User: A lone tryptophan sits in a mostly helical site on my target, a DUF1844 domain-containing protein. What would a nanobody need to bind there?

The target sequence is: MDRTEQGPLQVHDVIALMLDQMAGIAWQKLGLHPDPITGTTHADLAQAKVAIDLCAHLAGLIHPRLDPADQRQIDNLLNDLRANYMQRT

The starting nanobody is: QVQLVETGGGLVQAGGSLRLSCAASGRSISDYGMAWFRQAPGTEREFVALITESWIRLYADSVKGRFVISRDNDKNMAYLQMNSLKSEDTAIYYCGAIDPNKLYGYRSPDAYDYWGQGTQVTVSS

Folding the sequences together gives this model.
Amino acid sequence: MDRTEQGPLQVHDVIALMLDQMAGIAWQKLGLHPDPITGTTHADLAQAKVAIDLCAHLAGLIHPRLDPADQRQIDNLLNDLRANYMQRT
Amino acid sequence: QVQLVETGGGLVQAGGSLRLSCAASGRSISDYGMAWFRQAPGTEREFVALITESWIRLYADSVKGRFVISRDNDKNMAYLQMNSLKSEDTAIYYCGAIDPNKLYGYRSPDAYDYWGQGTQVTVSS
């Protein structure tokens, strides 16, 4: 696969992708997106909290390295996740 | 099936700007990550920028700070704003769509399910 590589993976880029995927899981556990295995919505707020807390930690690791537009989008994501969590507790 | 068509390429002076557009049809891009790659003659297709289905943007080091990827899901469009262009940016630019389940392969052309035909960008010194 030498022809497809663009140099080594960067840890902060991977952290950003981990944040993206964990946010998707947070929406699923809030019951706002379908579960990828069952295809139905199913709230589990204990797991939603775990996912949201991890999103916040991952965001903290990458936030200072982002331009202001990306920083604002991550802030909005976290605010939206937290607000939806609070509304259901 | 997603069909992708790039536009906006052309000839520009070094230091100038161009905005590339990627029009999608067949399906909404809201379910995909969207990326730009580029290929100069005699080279492999190299990663330029990714915007995930929601909001995460990643860039190749060579374009960071100069290029801005964006998307408009309502218009089914992705864009690449290219500023402070250099002769090294001369290439055919390709728009690609990637399933979110493959995102860790975002730098590899092989991870992308759909490609446009490409648009030529030529930066003169």

Advisor: We can follow its mutations round by round, comparing each variant with the current lead, the best design so far. All structures and binding outcomes here are computed, not measured. Residues are numbered sequentially along each chain, not by an antibody scheme.

User: True or false: the Leu50Asn variant would outperform the starting nanobody in binding the target.

Advisor: False, it is predicted to underperform. Leu50, in the CDR2 loop, only grazes the target's Leu17, yet with asparagine the nanobody has no reliable placement. Leucine may support the loop in a way a polar side chain cannot. The starting design remains the current lead.

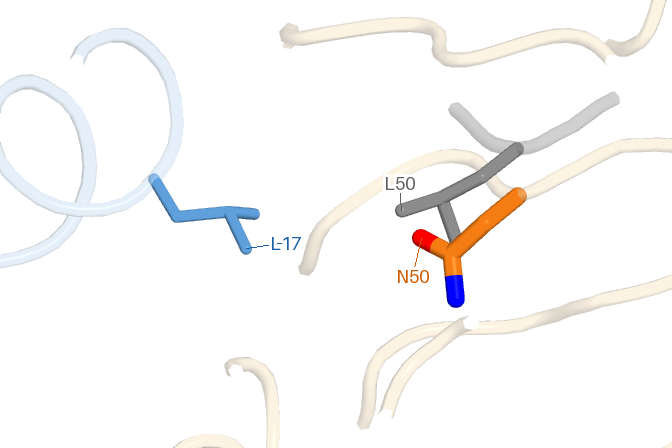
Leu50Asn beside target Leu17, with the old side chain in gray, the new one in orange and the target in blue. Dashes in these pictures mark polar contacts in a single prediction; the discussion ignores those that don't recur across predictions.

User: Gly33Ala: keep or toss, binding-wise?

Advisor: Either. Predicted binding is essentially unaffected. Neither residue at this CDR1 position makes steady contact with the target, and the loss of packing between the binder's Phe47 and target Gln6 appears to cost little. The current lead retains glycine.

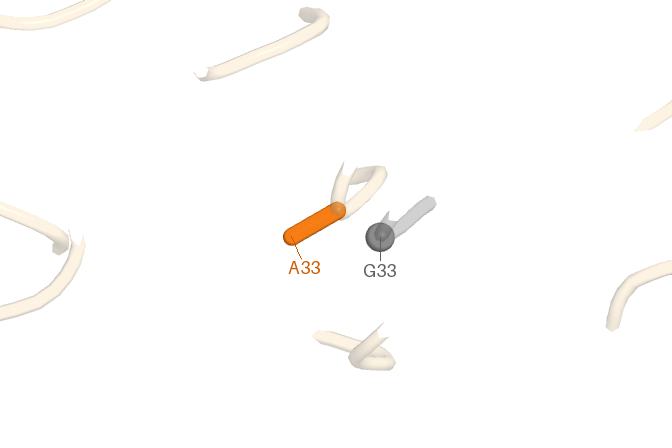
Gly33Ala, with no target residue near enough to draw.

User: True or false: Ser54Glu makes the nanobody a weaker binder.

Advisor: False, it is predicted to become stronger. Ser54 in CDR2 hydrogen-bonds to target Asp20. Glutamate has a backbone hydrogen bond to that residue, lies against target Asp20 and Ala23, and hydrogen-bonds to the site's tryptophan, Trp27. Its longer reach probably outweighs the cost of bringing an acid near an aspartate. This variant becomes the current lead.

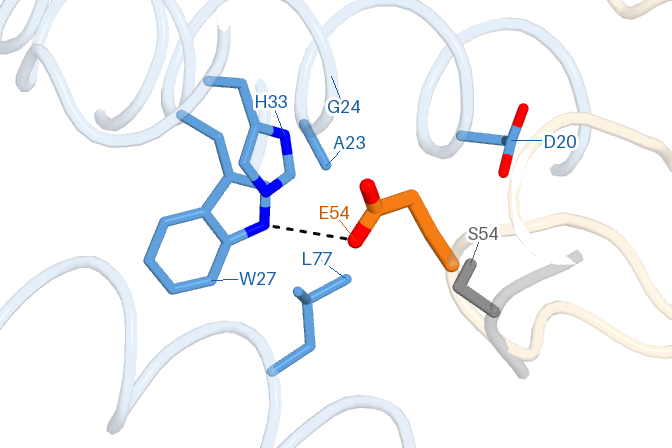
Ser54Glu with target residues including Asp20, Ala23 and Trp27.

User: Would you keep the variant with Ile56Thr and Leu58Tyr, or drop it?

Advisor: Drop it; predicted binding suffers badly. In CDR2, Ile56 nestles among target Ala16, Leu19, Asp20 and Ile74, while Leu58 rests on target Asp13 and Leu17. The variant finds no convincing fit. Added polarity at 56 or bulk at 58 could spoil this largely hydrophobic packing, but the effects cannot be separated.

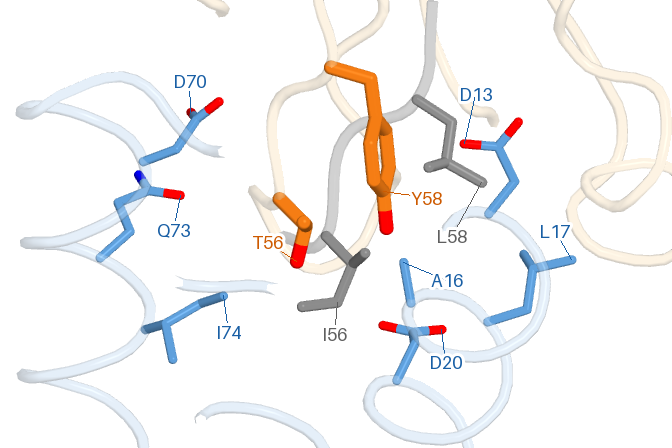
Ile56Thr and Leu58Tyr near target Asp13, Ala16, Leu17, Asp20 and Ile74.

User: Does Glu54Asp with Pro100Gly make this binder stickier?

Advisor: No, it is predicted to be far less sticky, with no dependable binding geometry. Aspartate may be too short for glutamate's hydrogen bond to target Trp27. Pro100 in CDR3 makes a backbone hydrogen bond to target Gln21, and flexible glycine could loosen that loop. Either or both may be responsible.

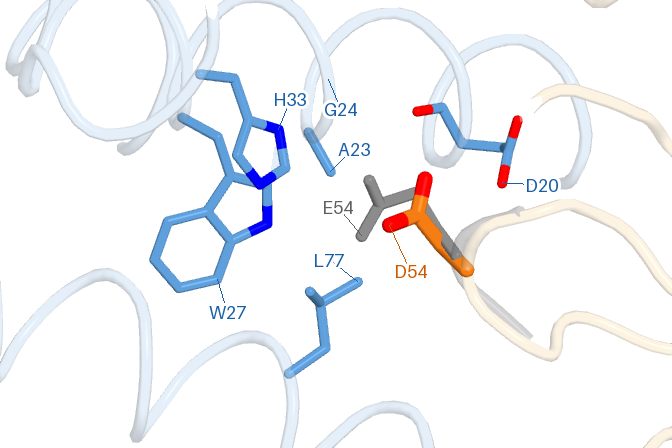
Glu54Asp near target Asp20, Ala23 and Trp27.

User: Is binding preserved in the Glu53His variant?

Advisor: No, predicted binding is reduced. Glu53 in CDR2 sits close to the similarly charged target Asp20, whereas histidine hardly reaches it. Removing a repulsion would ordinarily help, so the contacts do not explain this result.

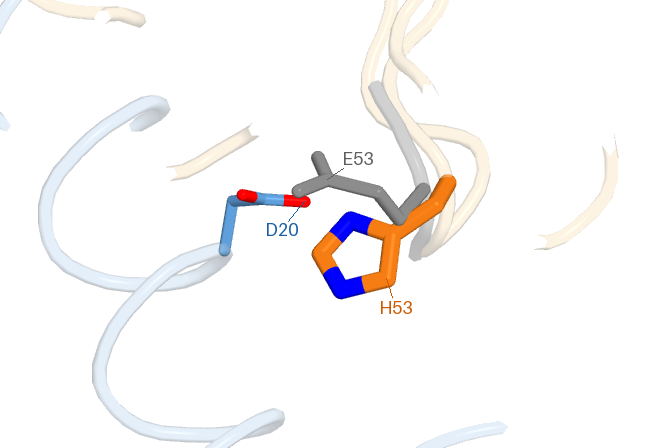
Glu53His beside target Asp20.

User: True or false: combining Glu54Asp and Tyr104Asp would outperform the current lead.

Advisor: False, it is expected to underperform by a wide margin. Tyr104 in CDR3 covers target Val14 and Leu17, a greasy surface ill suited to a small, charged side chain. The variant cannot be placed with confidence, though shortening Glu54 may share the blame.

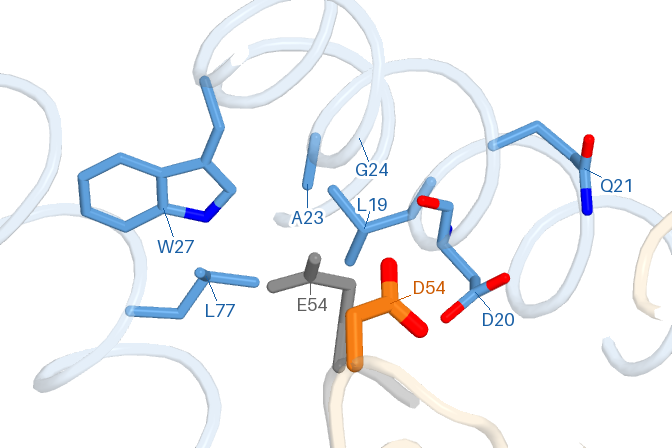
Glu54Asp, with the variant laid onto the earlier design's pose, near target Asp20, Ala23 and Trp27.

User: Glu53Asp plus Trp55Tyr: keep or toss?

Advisor: Either. Modelled binding is about the same. Both CDR2 swaps are conservative: position 53 still holds a negative charge near target Asp20, and position 55 still lays an aromatic ring against target Gln73. Neither is carried forward.

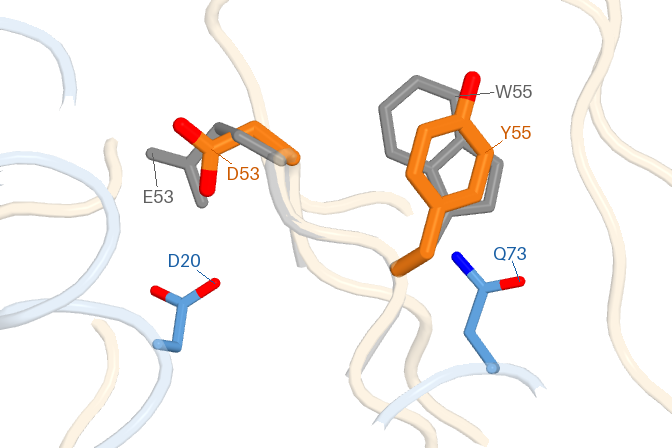
Glu53Asp and Trp55Tyr with target Asp20 and Gln73.

User: True or false: Glu54Phe weakens binding to the target.

Advisor: False, predicted binding strengthens. Phenylalanine gives up the hydrogen bond to target Trp27 but keeps the backbone bond to Asp20, and its packing spreads from target Asp20 and Ala23 to Gly24, Trp27, His33 and Leu77. Filling this patch with a ring seems worth more than the polar bond.

Elsewhere, the binder's Leu103 meets target Leu17, its Tyr104 touches and hydrogen-bonds to target Gln21, and its Glu53 no longer crowds the charge of target Asp20. Phe54 joins the current lead.

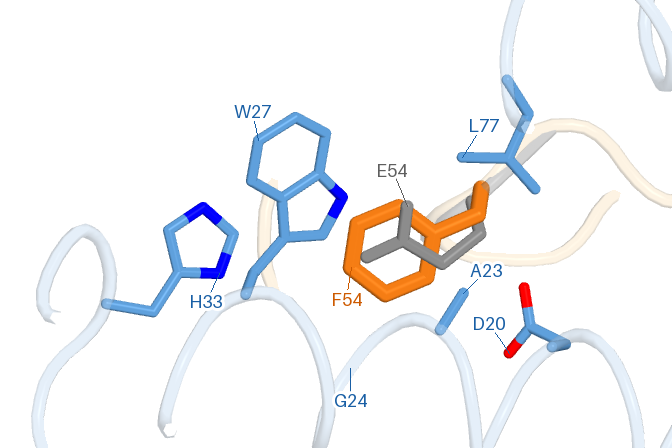
Glu54Phe among target Asp20, Ala23, Gly24, Trp27, His33 and Leu77.

User: Would you keep the Thr52Leu variant or drop it?

Advisor: Drop it; computed binding suffers. Thr52 in CDR2 touches and hydrogen-bonds to target Asp20. Leucine contacts target Leu17 and Asp20 but lacks the hydroxyl for that bond, a likely cause of the loss. The binder's Glu53 gains a backbone bond to Asp20 but brings its charge close again, while binder Ile56 and Tyr104 lose packing against target Ile74 and Gln21, respectively.

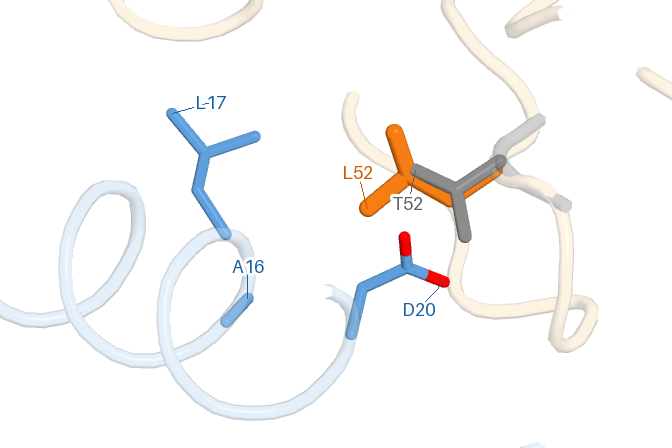
Thr52Leu with target Ala16, Leu17 and Asp20.

User: Does Arg57Ser make the nanobody stickier?

Advisor: No, less sticky in the prediction. Arg57 in CDR2 forms a salt bridge with target Asp70, which the short, neutral serine scarcely reaches. Losing that charge pair is the likely cost, although the hydrogen bond from binder Tyr104 to target Gln21 also disappears.

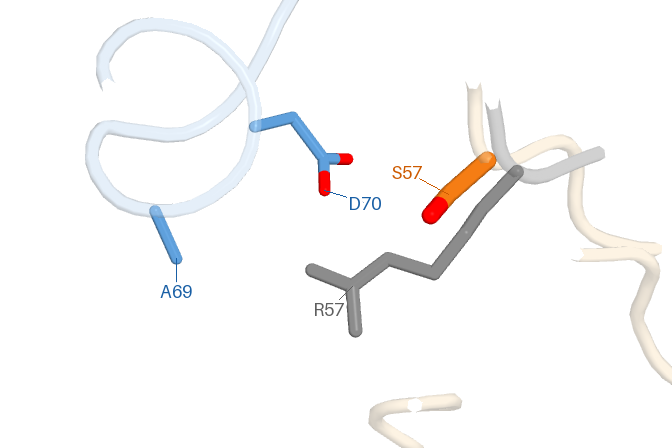
Arg57Ser beside target Ala69 and Asp70.

User: Is binding preserved with Leu58Ile?

Advisor: No, it is predicted to fall. Both isomers sit against target Asp13 and Leu17. The binder's Glu46 picks up target Gln6, while its Tyr104 loses the hydrogen bond to target Gln21. The local contacts offer no clear explanation; perhaps branching nearer the backbone fits less well.

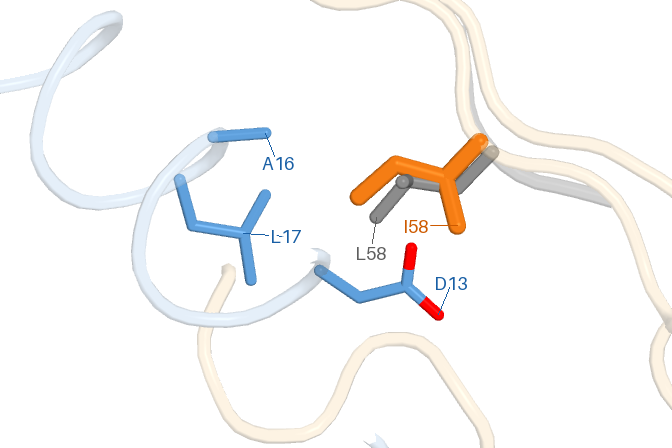
Leu58Ile with target Asp13, Ala16 and Leu17.

User: True or false: a variant with Tyr32Leu and Phe54Thr would outperform the current lead.

Advisor: False, it is predicted to do far worse. Position 32 in CDR1 has no consistent target contact before or after. Thr54 touches and hydrogen-bonds to target Asp20 but abandons the rest of the patch around Trp27, and binder Ile56 loses target Ile74. The missing Phe54 ring is the likelier cause, though this round does not isolate it.

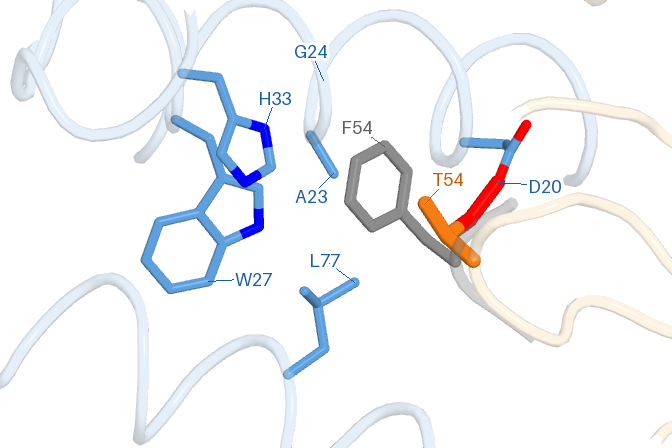
Phe54Thr among target Asp20, Ala23, Gly24, Trp27, His33 and Leu77.

User: Leu50Val with Arg57Gln: keep or toss?

Advisor: Toss; predicted binding worsens sharply, and no trustworthy complex emerges. Neutral glutamine cannot reproduce arginine's salt bridge to target Asp70, and valine shortens a residue that skims target Leu17 and may brace CDR2. Both could contribute.

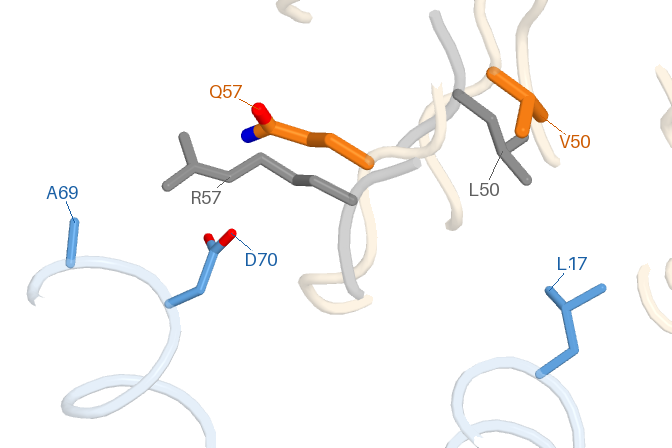
Arg57Gln and Leu50Val with target Leu17, Ala69 and Asp70.

User: True or false: Trp55Leu together with Tyr104Phe makes a weaker binder.

Advisor: False, the pair is predicted to make a stronger one. Leu55 only brushes target Gln73, where tryptophan packed against it. Phe104 loses tyrosine's hydrogen bond to target Gln21, but still contacts Val14, Leu17 and Gln21 and adds Met18. A fully nonpolar ring plausibly suits that surface, though neither mutation can take the credit alone. Both enter the current lead.

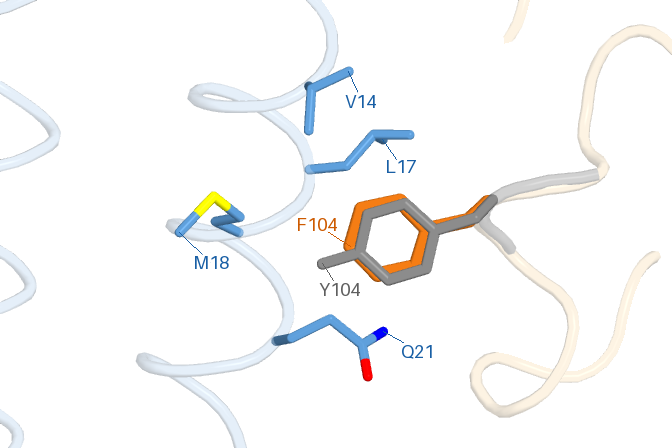
Tyr104Phe with target Val14, Leu17, Met18 and Gln21.

User: Would you keep or drop Arg57Asn?

Advisor: Drop it; binding is expected to suffer. The salt bridge to target Asp70 becomes a hydrogen bond. Taken with the serine result, this suggests that a short polar side chain is no substitute for a long, positively charged one.

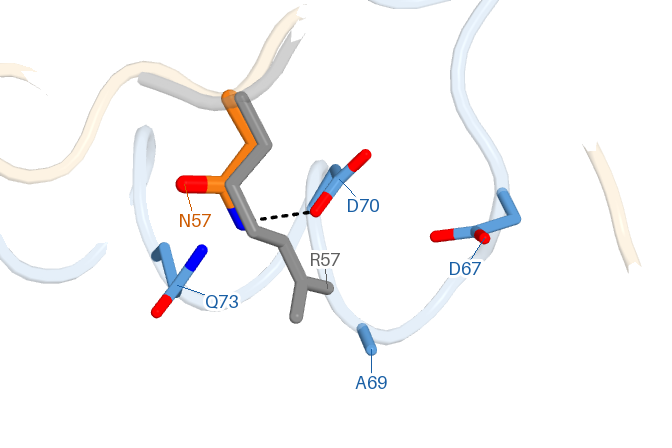
Arg57Asn near target Asp67, Ala69, Asp70 and Gln73.

User: Do Ile56His and Tyr106Asn make the binder stickier?

Advisor: No, much less sticky by prediction, and its position on the target becomes uncertain. Histidine puts a polar ring where isoleucine fits among target Ala16, Leu19, Asp20 and Ile74. Asparagine removes the CDR3 ring that leans on target Leu17. Lost hydrophobic packing at either place could explain it.

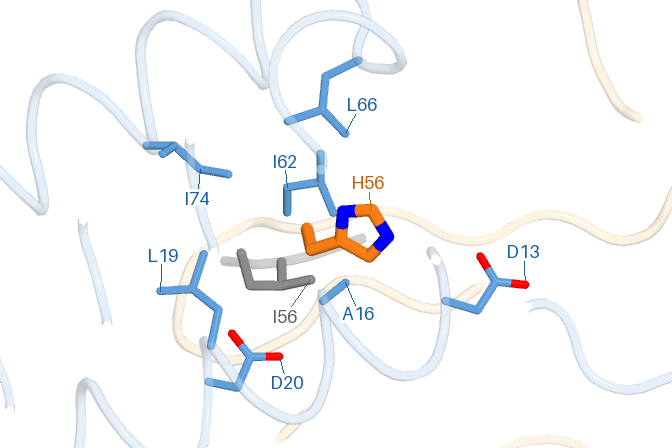
Ile56His with target residues including Ala16, Leu19, Asp20 and Ile74.

User: Is binding preserved in the Phe104Trp variant?

Advisor: Yes, essentially preserved in the model. Tryptophan covers the same target residues, Val14, Leu17, Met18 and Gln21. Meanwhile, binder Phe54 loses its backbone bond to target Asp20, and binder Leu58 loses touch with target Leu17. The larger ring brings no evident net gain, so Phe104 stays.

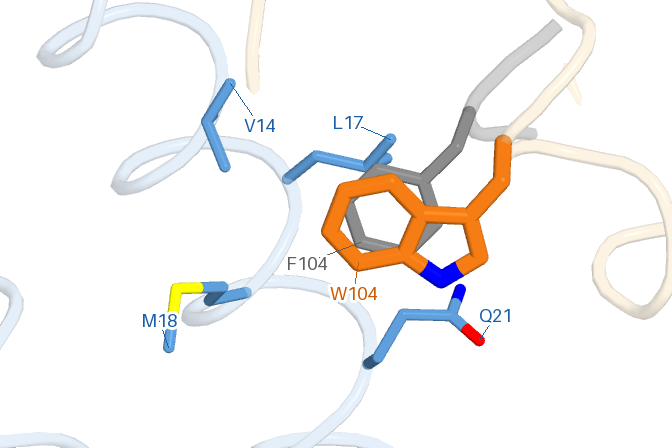
Phe104Trp with target Val14, Leu17, Met18 and Gln21.

User: True or false: Ile56Leu plus Arg57Lys would outperform the current lead.

Advisor: False, the pair is predicted to underperform. Lysine maintains the salt bridge to target Asp70, but leucine loses target Ala16 and Leu19 while retaining Asp20 and Ile74. Binder Phe104 also slips off target Gln21, and binder Glu46 nears the like charge of target Glu5. A poorer fit at 56 is plausible, though lysine may contribute.

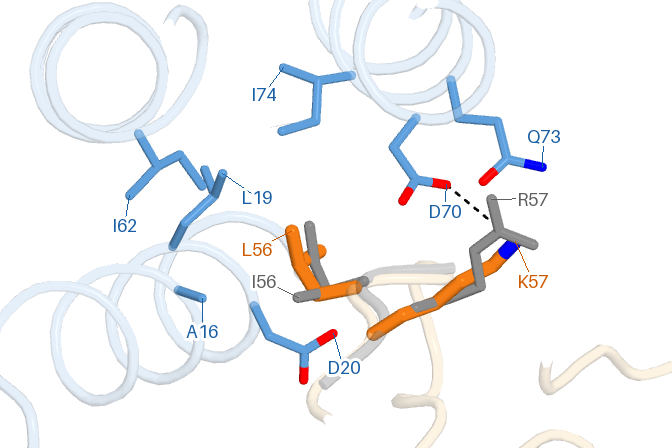
Ile56Leu and Arg57Lys near target Ala16, Leu19, Asp20, Asp70 and Ile74.

User: Which design comes out best overall?

Advisor: The one carrying Ser54Phe, reached by way of glutamate, along with Trp55Leu and Tyr104Phe. It is predicted to bind far better than the start, and its interface is modelled with confidence.

Its sequence is: QVQLVETGGGLVQAGGSLRLSCAASGRSISDYGMAWFRQAPGTEREFVALITEFLIRLYADSVKGRFVISRDNDKNMAYLQMNSLKSEDTAIYYCGAIDPNKLFGYRSPDAYDYWGQGTQVTVSS

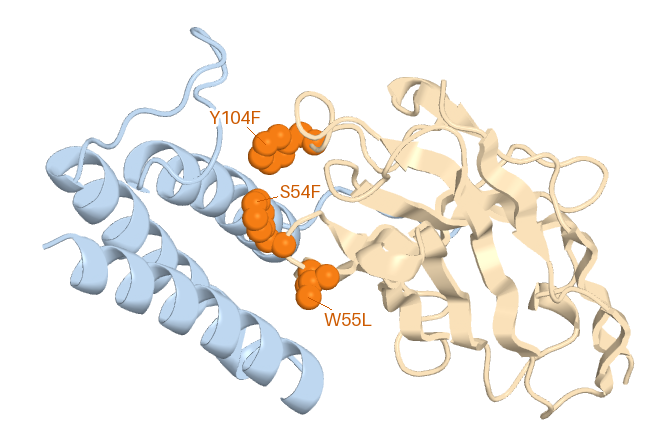
The whole final complex, with the target in pale blue, the binder in pale orange and side chains that differ from the start as orange spheres.

User: So what does this target want from a binder?

Advisor: The predictions favor hydrophobic packing along its helices, with polar partners for its aspartates. At binder position 54 they favor phenylalanine, spanning the target from Asp20 to Trp27 and His33. At 104 they favor an aromatic ring over target Val14, Leu17 and Met18, with phenylalanine and tryptophan about equal. The binder's Ile56 and Leu58 supply aliphatic packing where exact shape appears to matter, its Thr52 offers a hydroxyl to target Asp20, and its Arg57 pairs with target Asp70.

In CDR3, Leu103 and Tyr106 also cover target Leu17, Pro100 bonds through the backbone to target Gln21, and Arg107 bonds to the backbone of target Gln6 and Gly7, though none is tested alone.

The predictions argue against removing the charge at 57, replacing Thr52 with leucine, or putting small or polar side chains on the hydrophobic patches. Even residues with little target contact deserve care, since Leu50Asn and Glu53His each lower predicted binding.